The target is an IDEAL domain-containing protein from Bacillaceae.

Target sequence: MDVNGKIIQGEFDRINDEFVLNQVKHFTTQSTLNKDQMDSIYDYLMNHKDEEDGQILTLNEQMLVRLSQEESSQFIEDLNQIRDLYE

Starting nanobody, numbered sequentially rather than by an antibody scheme: EVQLVESGGGLVQPGGSLRLSCAASGFTFEPMIDYWVRQAPGKGLEWVSEIKDDGSNPKYPQSVRGRFTISRDNAKNTLYLQMNSLRPEDTAVYYCAKDDVLSVGSITIRSPTVRGQGTLVTVSS

Structure prediction before any mutation:
């Protein structure tokens, strides 16, 4: 099932109960996230949502993606929709 | 919450040595990267050293390499910076800092955030 959020895009695999993250902003990636991993990312971002400098992601140990505070909030919104898809 | 308190600054002659300490209190060190930054009068922040939370992979810029050594004592929850062969250009307020880091799968997220009040190092020529 395709998921197209404000900041991220990917595909939810209902057979394996996993989200395959394919894109963050304009950067292509591939990361498979189970429910526990998804919840960890969500909780981390929620705990840091008020930080003015935002966040720095490293995707596949190679690609650095800067998220502003606003972009981090949009990421949280996208993750919250995806979290409802997990069993 | 994490609190960081720097100490060990002072006045020293060129060529001298100081050891800075950074005591951390509050919740877990892990997973974090510990680092030192400094701010000379009228200048911006300069990265000085970092070390992983397990004590591995210390890193330094060329300006201090060979003179400064970062280390940790995890039993005391304390970060150290040993500064040798000090020069007048090392005069600055030194801050310890921590990045709160999450690593899951192939994704790492950093929030460049927590630092202490600073300790003044003056190297007088």
């Amino acid at each position: 099932m395709d998921v197209n959020g404000k900041i991220i895009q990917g595909e939810f695999d209902r057979i394996n109960d996993e989200f395959v993250l394919n894109q963050v902003k304009h950067f292509t990636t591939q990361s498979t996230l189970n429910k526990d991993q998804m919840d960890s990312i969500y909780d981390y971002l929620m705990n840091h949502k008020d930080e003015e400098d935002g966040q720095i992601l490293t995707l596949n140990e190679q690609m650095l993606v800067r998220l502003s505070q606003e972009e981090s909030s949009q990421f949280i919104e996208d993750l919250n929709q995806i979290r409802d898809l997990y069993e | 919450e994490v609190q960081l308190v720097e100490s060990g600054g002072g006045l020293v002659q060129p060529g001298g040595s100081l050891r800075l300490s950074c005591a951390a209190s509050g919740f877990t060190f892990e997973p974090m990267i510990d680092y030192w930054v400094r701010q000379a009068p009228g200048k911006g922040l300069e990265w000085v050293s970092e070390i992983k939370d397990d004590g591995s992979n210390p890193k330094y810029p060329q300006s201090v390499r060979g003179r400064f050594t970062i280390s940790r004592d995890n039993a005391k929850n304390t970060l150290y910076l040993q500064m040798n062969s000090l020069r007048p250009e090392d005069t600055a307020v030194y801050y310890c800092a921590k990045d709160d880091v999450l690593s899951v799968g192939s994704i790492t997220i950093r929030s460049p955030t927590v630092r202490g009040q600073g300790t003044l190092v003056t190297v007088s020529s």

Every structure and outcome here was computed, and nothing was measured.

## Mutant 1: L102A+R110K

On the matter of L102A+R110K, predicted binding suffered. In the starting binder's CDR3 loop, L102 lay against the target's helical residues S40, I41 and Y44, while R110 made a backbone hydrogen bond with I56 on a target strand. The mutant could not be placed reliably. Alanine gives up much of leucine's surface, but either edit could have been responsible.

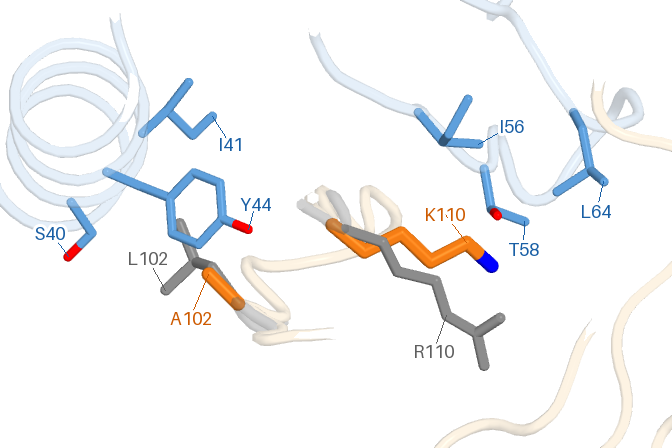
L102A+R110K, with old side chains in gray, new ones in orange, and target residues including S40, I41, Y44 and I56 in blue. The close-ups each come from a single predicted structure, whose polar contacts are dashed; the discussion ignores those that don't recur across predictions.

## Mutant 2: I107L

With I107L in place, modelled binding stayed level. The binder's I107 had touched target S31, L33 and L59, whereas leucine leaned toward I41 and L57. One set of largely hydrophobic contacts seems to have replaced a comparable one, and the edit was not kept.

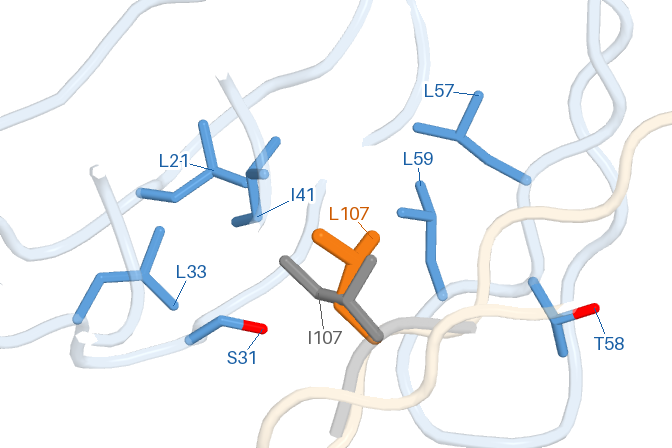
I107L among target S31, L33, I41, L57 and L59.

## Mutant 3: R110Y

Consider R110Y, which left predicted binding about where it was. Tyrosine preserved the backbone bond to target I56 and also rested against that residue, while binder R115 gained a salt bridge to target D53. These additions brought no clear advantage, so arginine stayed.

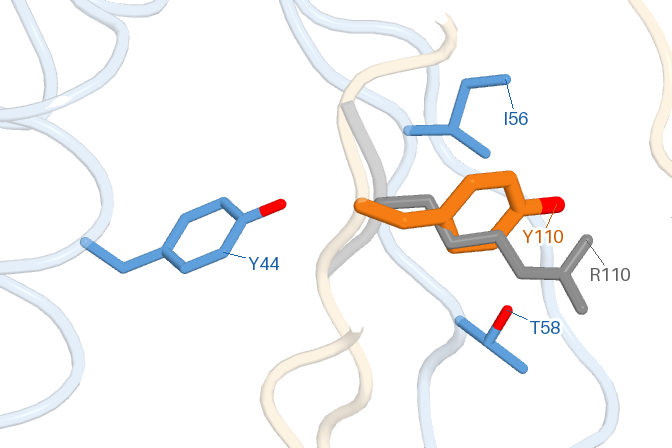
R110Y beside target Y44, I56 and T58.

## Mutant 4: V104T+R110W

For V104T+R110W, computed binding worsened. Binder V104 had nestled against Q37 and I41 on the target helix, and R110 had paired with target I56. No dependable complex emerged afterward. Threonine puts a hydroxyl where valine has a methyl, which may suit I41 poorly, though the bulky tryptophan could also have contributed.

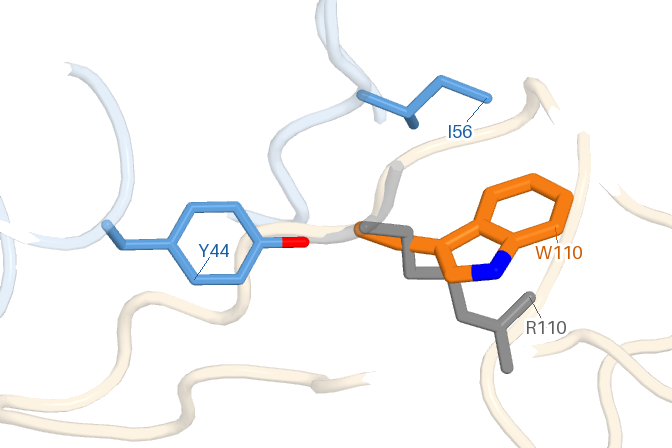
R110W with target Y44 and I56.

## Mutant 5: V104F+T108E

With V104F+T108E in place, predicted binding fell. Binder V104 had touched target Q37 and I41, and T108 had paired backbone to backbone with target T58. The new arrangement was uncertain. Phenylalanine may have crowded the helix, or glutamate may have supported an extended strand less well than β-branched threonine.

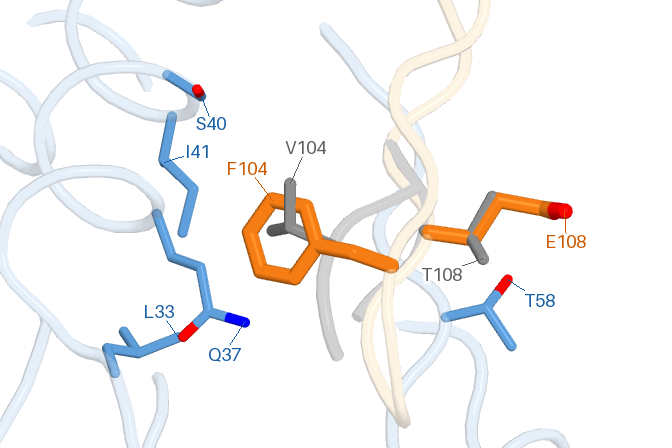
V104F+T108E near target Q37, I41 and T58.

## Mutant 6: R110L

Take R110L, which weakened binding in the prediction and left no trustworthy bound model. Binder R110 had bonded to target I56 through its backbone, which leucine could in principle also do. The contacts therefore did not explain why tyrosine had been tolerated here and leucine was not.

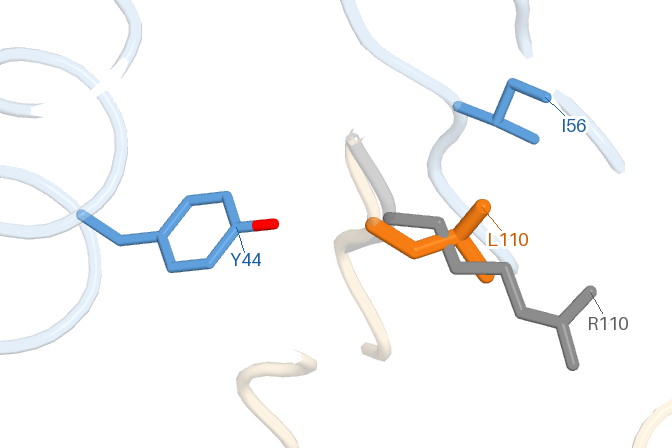
R110L alongside target Y44 and I56.

## Mutant 7: T108D+S111I

As for T108D+S111I, modelled binding suffered. Binder T108 had paired with target T58, and S111 had hydrogen-bonded to target Y44 and Q55. The mutant's contacts could not be assigned with confidence. Aspartate is a poor strand former and isoleucine lacks serine's hydroxyl, so both were plausible causes.

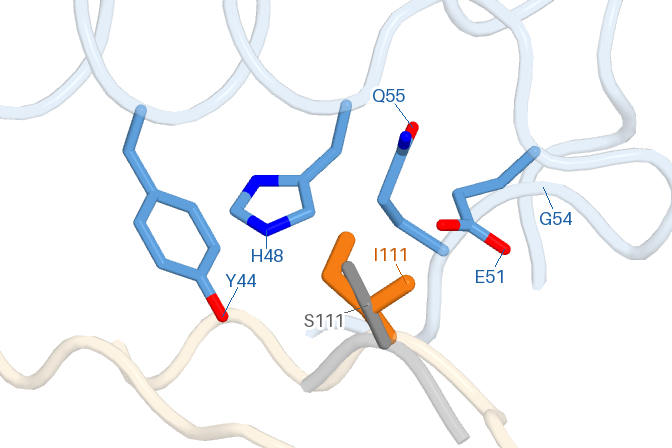
S111I near target Y44, H48, E51 and Q55.

## Mutant 8: T113N

With T113N in place, expected binding held steady. Neither residue at this CDR3 position made lasting contact with the target. Elsewhere, the binder's framework L45 met target D53, and binder R110 gained a hydrogen bond to target T58, without evident benefit. The edit was dropped.

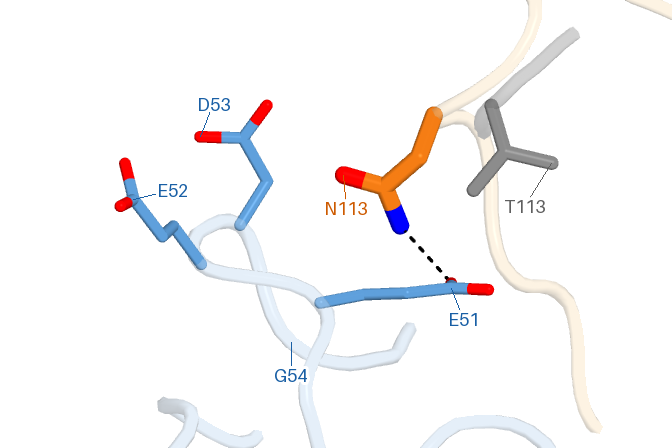
T113N with target E51, E52, D53 and G54.

## Mutant 9: I107H+S111L

Consider I107H+S111L, which made predicted binding far worse. Binder I107 had sat against target S31, L33 and L59, and S111 had bonded to Y44 and Q55. No convincing placement was found for the mutant. A polar ring in a largely greasy patch, together with a lost hydroxyl, may have undermined both sites at once.

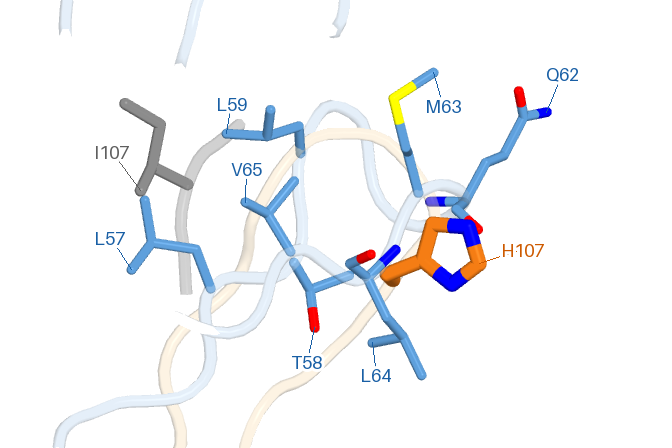
I107H, laid onto the earlier design's pose, with target L57, T58, L59 and nearby residues.

## Mutant 10: V104N+I109V

In the case of V104N+I109V, computed binding declined. Binder I109 had bridged the target's helix (I41, Y44) and strand (Q55, L57), with V104 covering Q37 and I41. The resulting geometry was unreliable. Valine's shorter reach and asparagine's polarity could each have eroded hydrophobic packing.

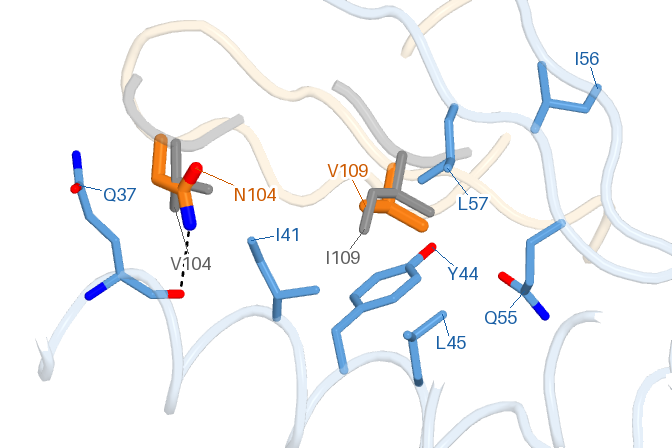
V104N+I109V amid target Q37, I41, Y44, Q55 and L57.

## Mutant 11: L102H+I107N

With L102H+I107N in place, predicted binding dropped, and the start remained the best design so far. Binder L102 had lain along the target helix and I107 against target S31, L33 and L59, but their replacements could not be located confidently. Asparagine may have been too polar for that leucine patch, although its effect was not isolated.

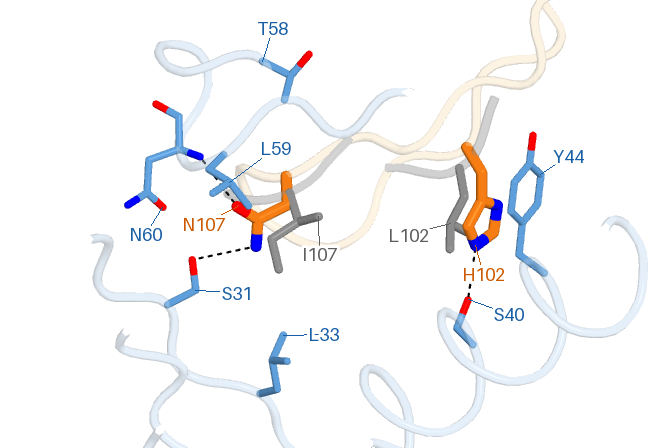
L102H+I107N near target S31, L33, S40, Y44 and L59.

## Mutant 12: S111T

Take S111T, which improved modelled binding. Threonine kept the side-chain hydrogen bonds to target Y44 and Q55 and added packing against H48, E51 and Q55, although the backbone-mediated bond to Y44 disappeared. Binder I109 also gained contact with target L45, while binder L102 lost touch with target S40.

The likely explanation is that the extra methyl filled spare room without sacrificing the hydroxyl. That would fit the poorer mutants containing isoleucine or leucine here, which offered bulk without a hydroxyl. S111T was carried forward into the best design so far.

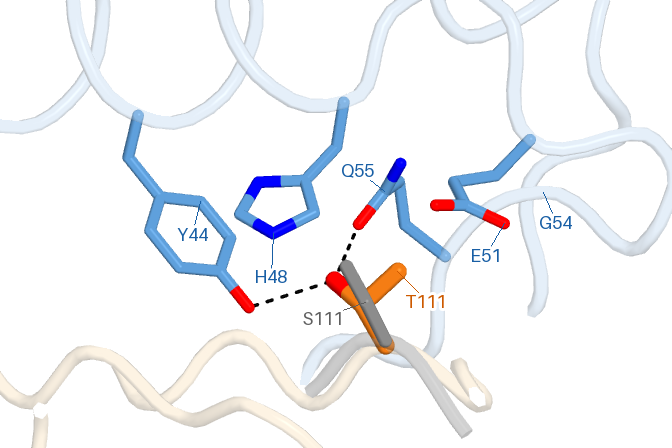
S111T surrounded by target Y44, H48, E51 and Q55.

## Mutant 13: M32L+S106G

On the matter of M32L+S106G, predicted binding suffered. Binder position 32, in CDR1, had no persistent target contact either way. Glycine at 106 kept the backbone pairing with target N60 but lost serine's other hydrogen bonds to S31 and N60 and its packing against N60. Binder G105 gained a backbone bond to target S31. Consecutive glycines may have made the loop too flexible, though an indirect effect of M32L remained possible. Neither edit was kept.

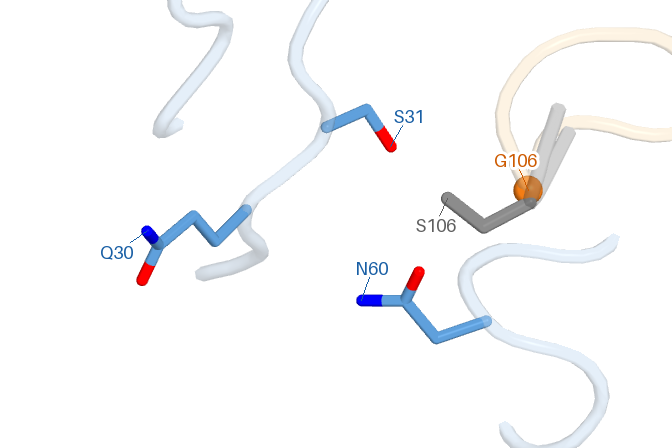
S106G beside target Q30, S31 and N60.

## Mutant 14: L102K+T113V

With L102K+T113V in place, computed binding rose. Binder L102 had touched target I41 and Y44, and lysine retained only Y44. At binder position 113, threonine had grazed target E51, and valine just brushed H48 and E51.

These contacts did not explain the gain. Lysine can lay its hydrocarbon stem against a ring while leaving its charge in water, which might suit this acidic target, and valine might have steadied the loop. Both edits joined S111T in the best design so far.

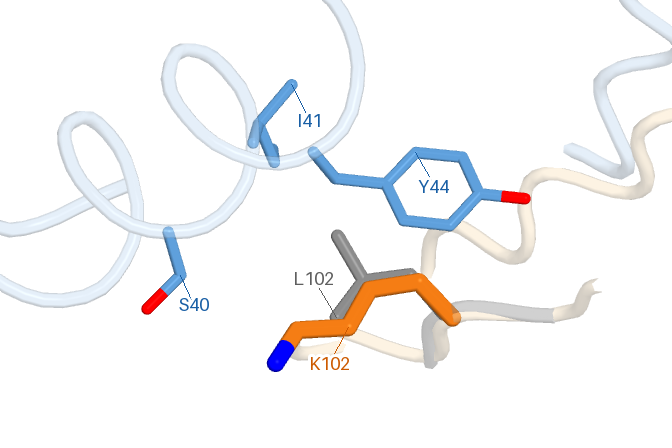
L102K with target S40, I41 and Y44.

## Mutant 15: D100E+I109W

Consider D100E+I109W, which sharply worsened predicted binding. Binder D100 had touched and hydrogen-bonded to target Y44 and H48, while I109 had been tucked among target Y44, L45, Q55 and L57. The mutant yielded no credible complex and was set aside. Tryptophan was plausibly too large for the space between helix and strand, though the longer acid may have added to the damage.

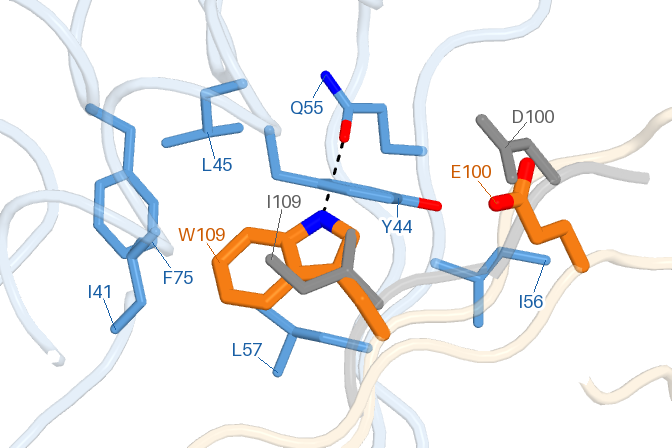
D100E+I109W among target I41, Y44, L45, Q55 and L57.

## Mutant 16: D100A+S106Q

For D100A+S106Q, modelled binding improved. Binder A100 kept the backbone bond and packing with target Y44 but gave up H48, which instead formed a hydrogen bond with E30 in the binder's CDR1. Binder Q106 retained only the backbone pairing with target N60.

The side-chain bonds of D100 and S106 thus appeared dispensable in this combination. Glutamine may have restrained the backbone better than glycine had, or the handover of H48 may have helped, but neither edit was tested alone. Both were carried forward.

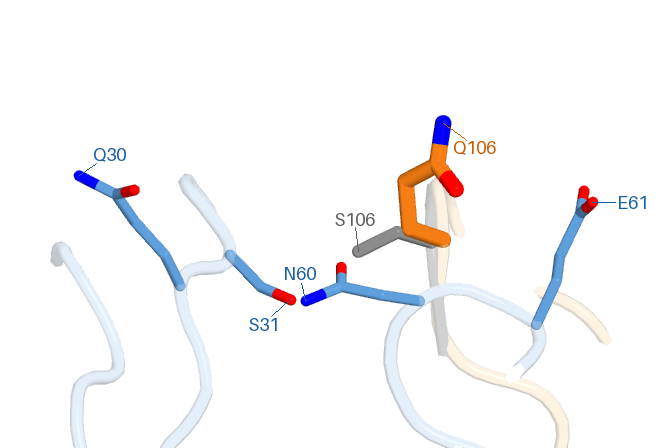
S106Q near target Q30, S31, N60 and E61.

## Mutant 17: V104H+T108Y

With V104H+T108Y in place, predicted binding fell steeply relative to the best design so far. Binder V104 had still rested against target Q37 and I41, and T108 had still paired with T58. How the mutant would sit was unclear. Both edits replaced compact β-branched residues with rings, which may have crowded the helix or disturbed the strand pairing.

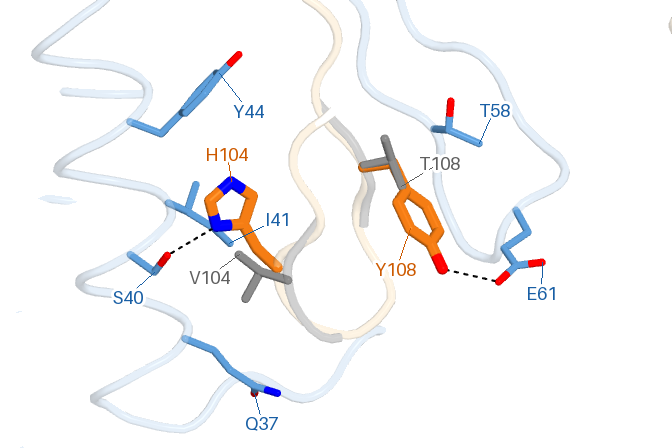
V104H+T108Y alongside target Q37, I41, Y44 and T58.

## The resulting design

The overall best came from mutant 16 and carried D100A+L102K+S106Q+S111T+T113V. Its predicted binding was far better than the start's, and its interface was modelled with confidence.

Final sequence: EVQLVESGGGLVQPGGSLRLSCAASGFTFEPMIDYWVRQAPGKGLEWVSEIKDDGSNPKYPQSVRGRFTISRDNAKNTLYLQMNSLRPEDTAVYYCAKDAVKSVGQITIRTPVVRGQGTLVTVSS

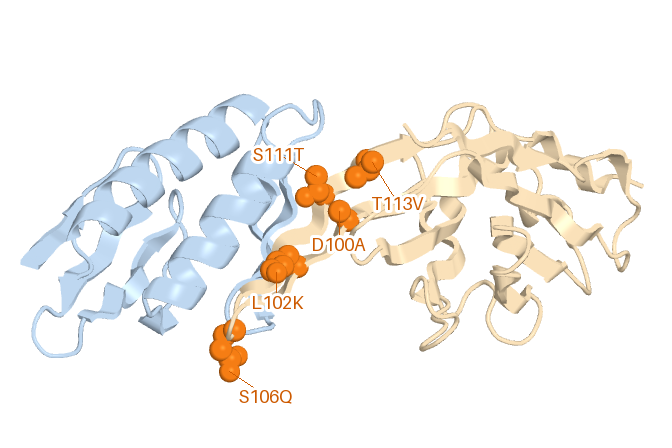
The whole final complex, with the target in pale blue, the binder in pale orange and side chains that differ from the start as orange spheres.

## What this target wants

The predictions favored a CDR3 running along the target's strand, with the backbones of binder residues 106, 108 and 110 bonded to target N60, T58 and I56. Aliphatic side chains supplied the hydrophobic core: valine at 104 against the helix, isoleucine or leucine at 107, and isoleucine at 109 between helix and strand. Around target Y44, the clearest preference was threonine at binder position 111, combining a hydroxyl with modest bulk. Binder A100, K102, Q106 and V113 were favored too, though only as members of pairs.

The predictions argued against leucine at 110, where arginine or tyrosine served. With less certainty, because the edits came paired, they also disfavored polar or bulky residues at 104, glycine at 106, polar residues at 107, acids or tyrosine at 108, shrinking or enlarging 109, and purely hydrophobic side chains at 111.